The starting design was a 65-residue minibinder that laid its first helix across a thioredoxin from Chloroflexota, with a little support from its second helix.

Target sequence: MSELLSLNDSTFEKTVLQSAQPALIEFGAVWCAPCKRQEPILVELSKTWSDQCQFFKVDVDESTNLTMQFQVMSVPTMVLIVDGQEVERFTGLQNREKLVEKVEPYLS

Starting binder sequence: SEEDEELEDYLYKQLILASKLIGVRLRKGEREGMSMEEFKRKHREVLRDFEELVREYERVKRRRQ

Backbone model:
């Protein structure tokens, strides 16, 4: 069981847009082997930034509207939302250092 | 190998996902009166990425044969 909270079309507005915290959203799928390698990194960061950033996952096969809304072409894709706006996007497997470099400036 | 089988399935499903996005953009362009040449220019990076995905898929298939 993943420690990342699931998002879908019906919960996105209430959980992401109405939150004051940044949100990092991973778009993935059960058939995505690189996603399985990405998730432990995201879980570790979710613990490190537990009061500074929310972490979510979206299954692209279950949440088609969100997937198309964010124009996701491939998995994994991570999107950072700050104040309801996309501020960073990462495609493909990303190491911890890259995520910290790009995300940390938006935290606080 | 089992790793190659998993990789091939992953790449195939990536192609399906990418094709859905391209299809949505194509229909939007058609509604806006966009020519195919205009579509290809506007979405050049997406189409290039799709072509690269096709090539990667072909490489894995060749390895398995």
């Amino acid at each position: 069981m993943s420690e990342l909270l699931s998002l879908n079309d019906s919960t996105f507005e209430k959980t992401v847009l109405q939150s004051a915290q940044p949100a990092l959203i991973e778009f993935g799928a059960v058939w995505c082997a690189p996603c399985k390698r990405q998730e432990p990194i995201l879980v570790e960061l979710s613990k490190t930034w537990s009061d500074q950033c929310q972490f979510f996952k979206v299954d692209v096969d279950e949440s088609t509207n969100l997937t198309m809304q964010f124009q996701v072409m491939s998995v994994p894709t991570m999107v950072l939302i700050v104040d309801g706006q996309e501020v960073e996007r990462f495609t493909g497997l990303q190491n911890r250092e890259k995520l910290v470099e790009k995300v940390e400036p938006y935290l606080s | 190998s089992e790793e190659d089988e998993e990789l091939e399935d992953y790449l195939y499903k990536q192609l399906i996902l990418a094709s859905k996005l391209i299809g949505v953009r194509l229909r939007k362009g058609e509604r806006e009166g966009m020519s195919m040449e205009e579509f290809k220019r506007k979405h050049r990076e997406v189409l290039r990425d799709f072509e690269e995905l096709v090539r990667e898929y072909e490489r894995v298939k060749r390895r398995r044969q």

On the first helix, binder Y10, K13 and Q14 gathered around target W31, and both Y10 and Q14 hydrogen-bonded to the backbone of target V75. Farther along, binder L17, A18 and L21 met target M73, as did V46 and D49 from the second helix. Every structure and binding effect described here was computed, not measured. Each variant was made from the baseline, meaning the best design up to that point, and every edit was in the binder.

R25Q replaced an arginine that hydrogen-bonded to target Q71. The ranking hardly moved, and the baseline stayed. The shorter glutamine only grazed Q71, which suggests that the original bond contributed little.

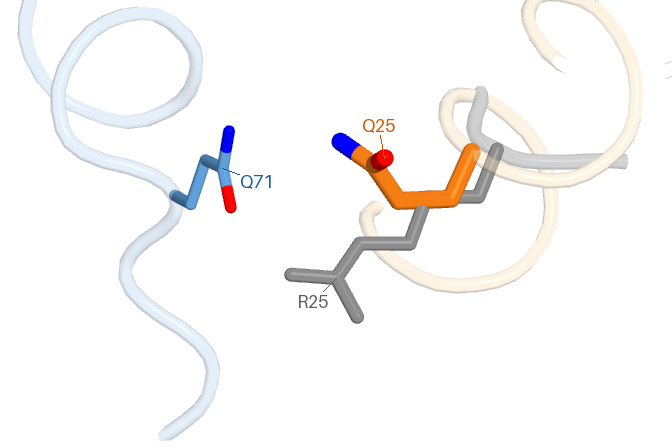
R25Q beside target Q71, with the old side chain in gray, the new one in orange and the target in blue. Here and below, any dashes link polar atoms that lie close in one sampled model; the text goes by what most predictions agree on, which may be fewer bonds.

Q14V removed the glutamine that lay against target W31 and S74 and bonded to the V75 backbone. This variant ranked far worse and was dropped. It had no reliable pose on the target. Valine cannot form side-chain hydrogen bonds, so it probably left a polar backbone group without a partner.

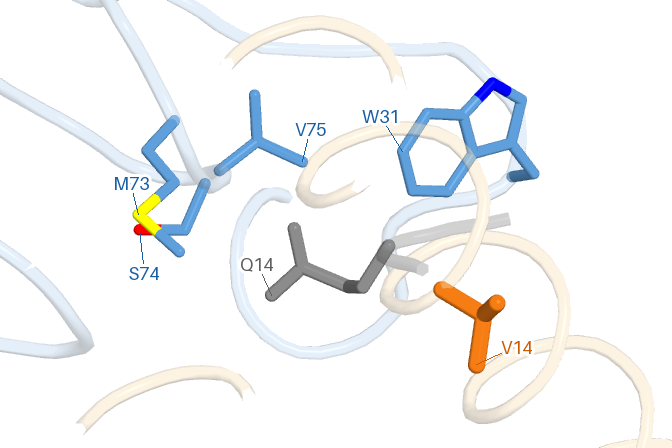
Q14V laid onto the earlier design's pose, with target W31, M73, S74 and V75.

Q14N shortened that same glutamine, the partner of target W31, S74 and V75, by one carbon. The modelled interaction got stronger, and N14 entered the baseline. Asparagine kept all of these contacts, including the backbone bond. A shorter amide may do the same job while giving up less freedom of movement.

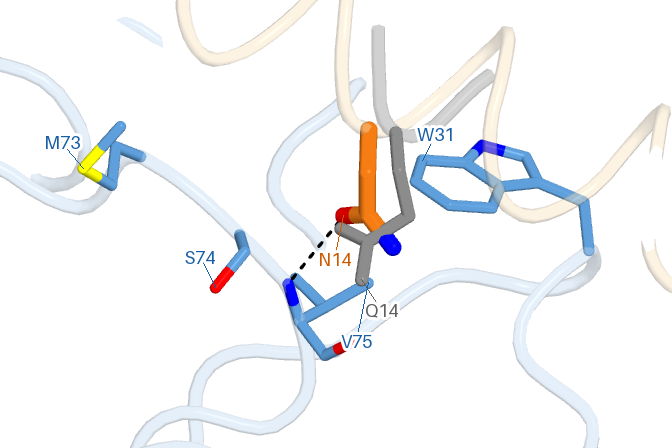
Q14N among target W31, M73, S74 and V75.

R25K changed an arginine that, in this baseline, simply rested against target Q71. The variant ranked better and was carried forward. Lysine formed a hydrogen bond to Q71, perhaps because its compact charged tip fitted there more easily. Since losing such a bond had earlier cost little, the bond alone may not explain the gain.

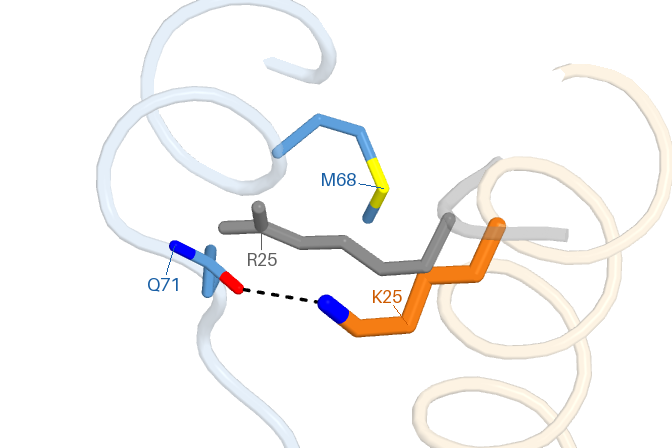
R25K near target M68 and Q71.

L7E put a charge in place of a first-helix leucine with no lasting target contact. It ranked about level with the baseline and was not kept. Glutamate also stayed clear of the target, and although binder D49 lost its contact with target M73, this seemed to matter little.

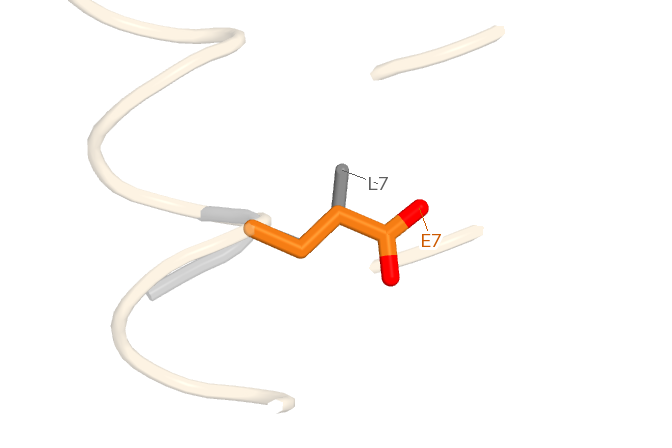
L7E, with no target residue close enough to be drawn.

V24M+V46K+V54L changed a valine that grazed target M68, another that lay on target M73, and a third away from the interface. Together they strengthened the modelled interaction, and all were kept. M24 settled against M68, while K46 lay along target Q71 and M73 and hydrogen-bonded to Q71. L54 remained out of contact. Binder I22 gained contact with M73, K25 leaned on Q71, and D49 left M73. Longer side chains plausibly covered this patch more fully, but the credit belongs to the set.

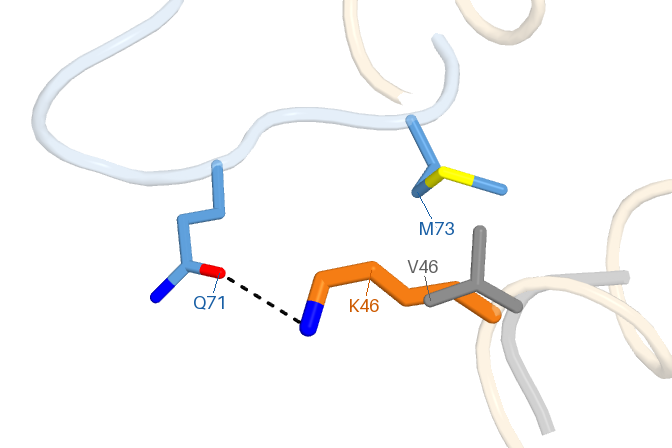
V46K beside target Q71 and M73.

N14Q+S19A+K46V restored the starting residues in place of the asparagine bonded to target V75 and the lysine bonded to target Q71, and changed a serine with no steady contact. The result ranked far worse and was discarded. Q14 still bonded to V75 and A19 made no contact, but V46 reached only target M73. Binder I22 and K25 lost their recent packing, while D49 returned to M73. Undoing Q14N and loosening the hold on Q71 probably both contributed.

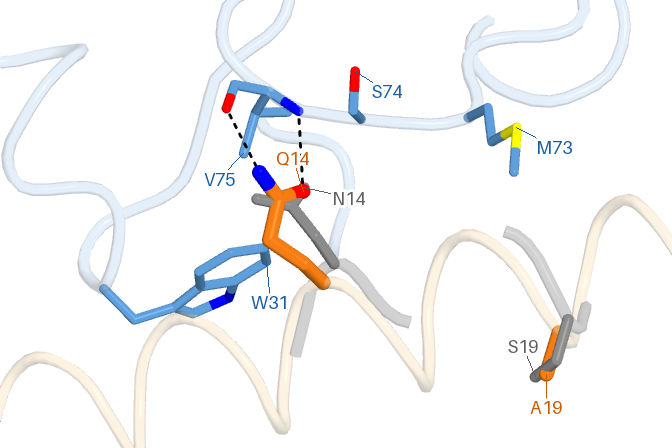
N14Q and S19A, with target W31, M73, S74 and V75.

D9F+Y10V+L21V replaced an aspartate with no steady contact, the tyrosine that covered target W31, C32 and P34 and bonded to V75, and a leucine on target M68, Q71 and M73. This combination ranked better and became the baseline. F9 lay against W31, V10 retained W31 and P34, and V21 kept the leucine's partners. Elsewhere, binder L17 traded target V60 for V72, K20 reached M68, and the backbone of A18 hydrogen-bonded to that of M73. Smaller side chains may have let the helix settle closer while phenylalanine covered the tryptophan, though the edits were not separated.

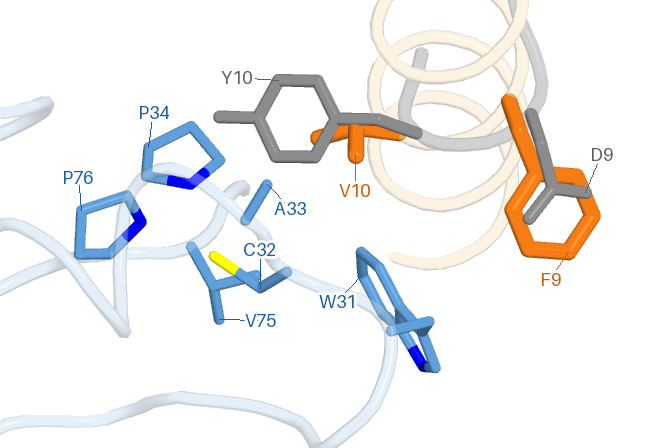
Y10V and D9F, with target W31, C32, A33, P34, V75 and P76.

N14S+I22Y+K46H altered the asparagine on target S74 and V75, the isoleucine on target M73, and the lysine spanning target Q71 and M73. The ranking fell a long way, so the baseline stood. No dependable pose emerged. Serine may have been too short for the backbone bond, or the new rings may have crowded M73.

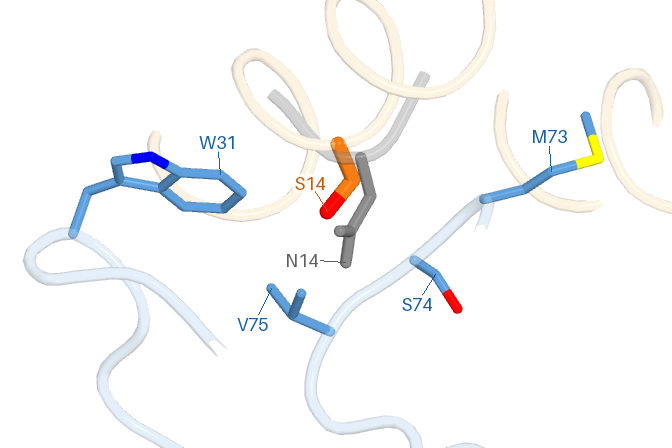
N14S with target W31, M73, S74 and V75.

K46G stripped away the side chain that bonded to target Q71 and lay across M73. The modelled interaction got weaker, and lysine was retained. Glycine lost Q71 and only brushed M73. This single edit supports a real role for the lysine, although glycine may also have destabilized the second helix.

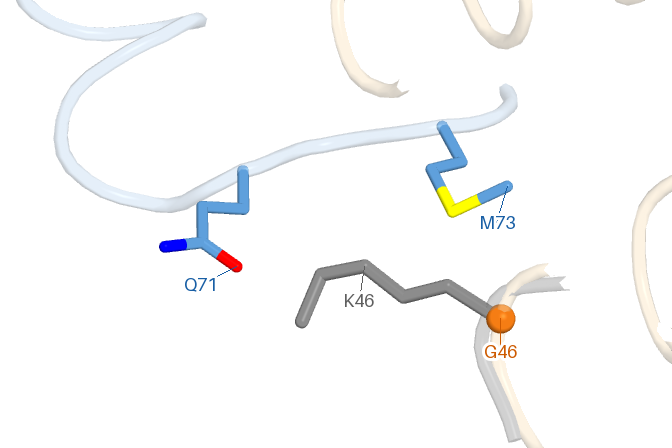
K46G beside target Q71 and M73.

V10Y brought back tyrosine where valine touched target W31 and P34. The ranking was essentially unchanged, and valine stayed. Tyrosine regained target C32 and the bond to V75, while binder L17 shifted from target V72 and M73 toward W31 and V60. The gains and losses may have cancelled, and the tyrosine's bond appeared dispensable.

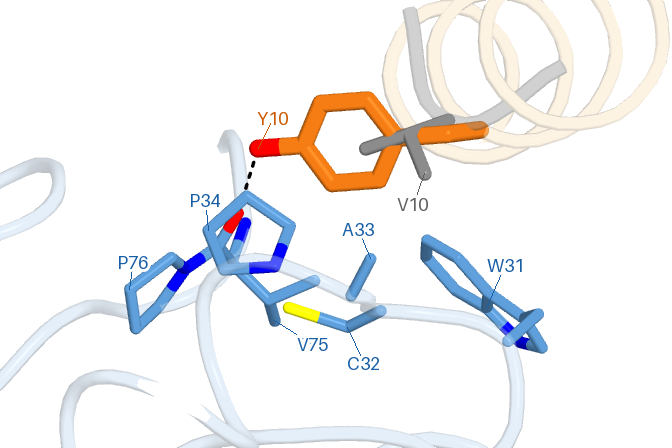
V10Y with target W31, C32, A33, P34, V75 and P76.

A18I enlarged the alanine that sat against target M73 and shared a backbone hydrogen bond with it. The variant ranked far below the baseline and was set aside. It could not be placed on the target with confidence. Where two backbones approach so closely, there is probably no room for a bulky, branched side chain.

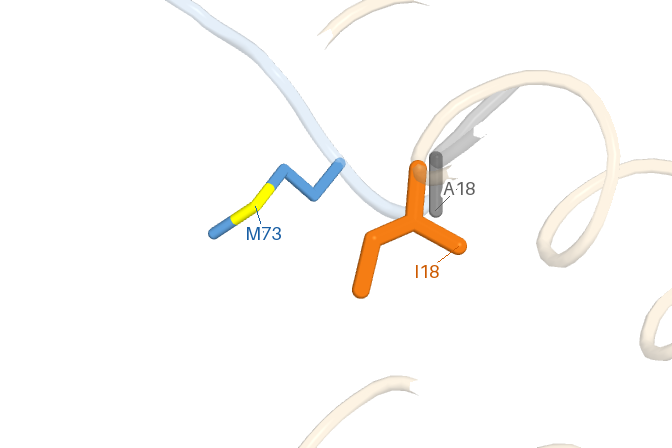
A18I next to target M73.

N14I put a hydrocarbon in place of the amide that touched target S74 and bonded to the V75 backbone. The modelled interaction became much weaker, and N14 remained. As with valine here, no convincing pose was found. Both residues are nonpolar and branch close to the backbone, so lost hydrogen bonding and awkward shape are both plausible causes.

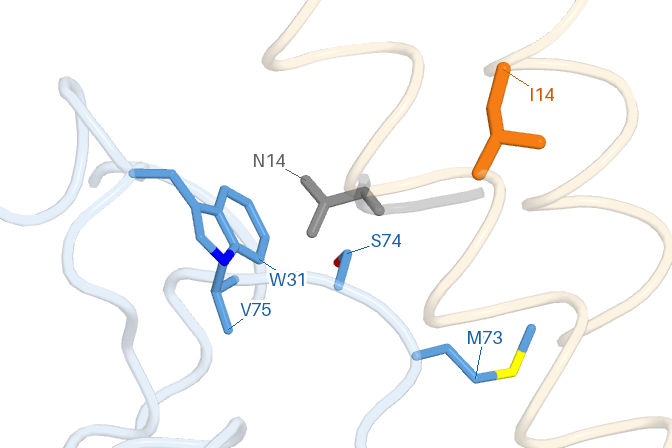
N14I laid onto the earlier design's pose, with target W31, M73, S74 and V75.

E6S+K13L+A18V changed a glutamate on target A33, a lysine on target W31, and the alanine against target M73. Ranking far worse, the set was rejected. Its placement on the target was uncertain. Given the result of A18I, crowding at position 18 is the leading suspect, but the other edits cannot be cleared.

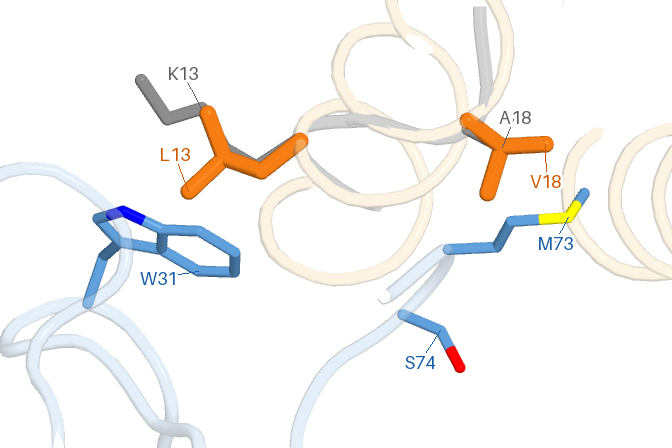
K13L and A18V laid onto the earlier design's pose, with target W31, M73 and S74.

F50M exchanged a second-helix phenylalanine that only skimmed target M73. It made no appreciable difference to the ranking and was not adopted. Methionine was just as distant, consistent with a position at the margin of the interface.

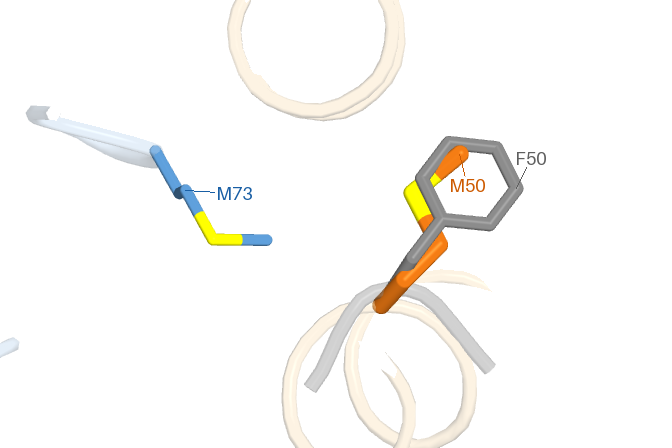
F50M near target M73.

E6Q+F9M+V10L changed the residues resting on target A33, on W31, and on both W31 and P34, respectively. The modelled interaction held about steady, leaving the baseline in place. Q6 and M9 made only glancing contact, whereas L10 kept the valine's partners and added target C32. Binder L17 moved from target V72 to V60. Leucine's extra reach may have offset the looser neighbours.

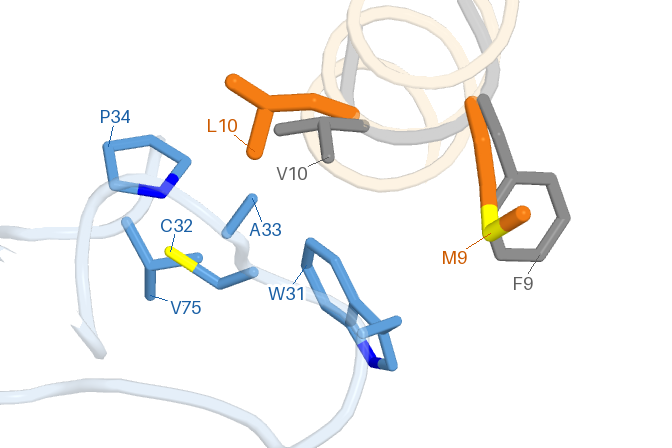
V10L and F9M, with target W31, C32, A33, P34 and V75.

L17Y+I22M+K46L replaced the leucine lying on target V72, M73 and S74, the isoleucine on M73, and the lysine bonded to target Q71. These edits ranked far worse and went no further. The complex had no trustworthy pose. Tyrosine may have been too large for the middle of the interface, and leucine could not supply the lysine's hydrogen bond, but the individual effects are unknown.

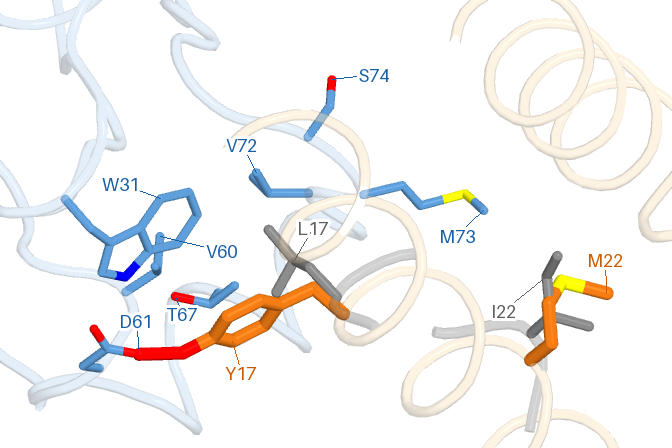
L17Y and I22M, with target W31, V60, D61, T67, V72, M73 and S74.

K13R exchanged the lysine against target W31 for another positive residue. The variant ranked much the same, so lysine stayed. Arginine kept W31 and added a salt bridge to target D61. Exposed charge pairs often gain little over their interactions with water, which may explain the flat result.

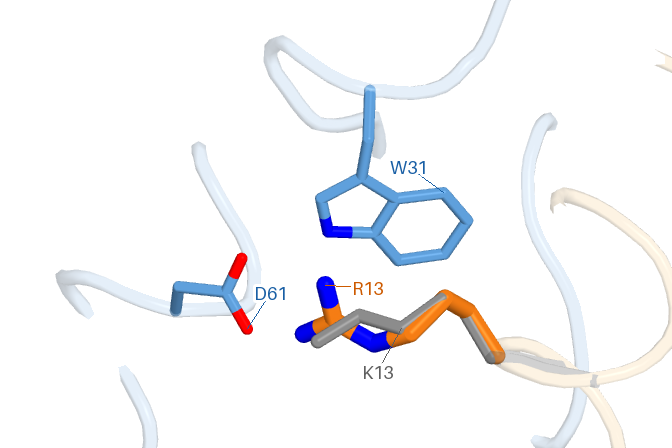
K13R with target W31 and D61.

K13R+N14D+I22L combined that edit beside target W31 with changes to the asparagine bonded to target V75 and the isoleucine on target M73. The modelled interaction weakened sharply, and none of the edits was kept. No reliable pose remained. K13R had been harmless alone, which points toward the other edits. Aspartate resembles asparagine in shape but is charged and normally cannot donate a hydrogen bond, making it the likelier cause, although I22L was never tested alone.

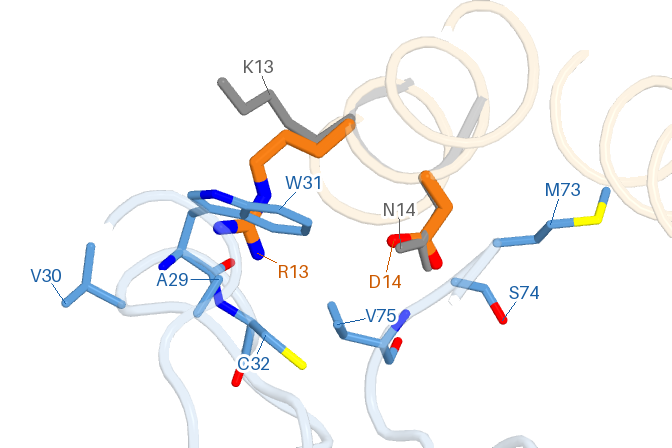
N14D and K13R laid onto the earlier design's pose, with target A29, V30, W31, C32, M73, S74 and V75.

The best design overall was the one reached with D9F+Y10V+L21V, which also carried Q14N, R25K and V24M+V46K+V54L. It ranked far better than the start, and its interface was predicted with confidence.

Final binder sequence: SEEDEELEFVLYKNLILASKVIGMKLRKGEREGMSMEEFKRKHREKLRDFEELLREYERVKRRRQ

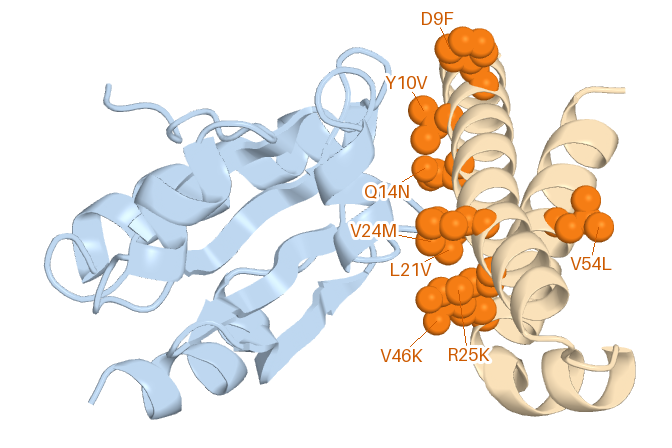
The whole final complex, with the target in pale blue, the binder in pale orange and the side chains that differ from the start as orange spheres.

The predictions favor a helix held close to the target loop from Q71 to V75. Binder position 14 wants a neutral amide that can bond to the V75 backbone, preferably asparagine. Position 18 wants a small residue, alanine, against target M73. Around them, the favored design covers M73 with binder L17, V21 and I22, and target M68 with K20, V21 and M24. Lysines at binder positions 25 and 46 suit target Q71, with K46 also laying its carbon chain across M73.

The patch around target W31 and P34 is more forgiving in the models. It accepts valine, leucine or tyrosine at binder position 10, phenylalanine or methionine at 9, and lysine or arginine at 13, and extra polar bonds there brought no clear predicted gain. The changes to avoid are branched hydrophobic residues at 14, added bulk at 18 and loss of the side chain at 46. Serine or aspartate at 14 and tyrosine at 17 also look unfavorable, though they were seen only in combination with other edits.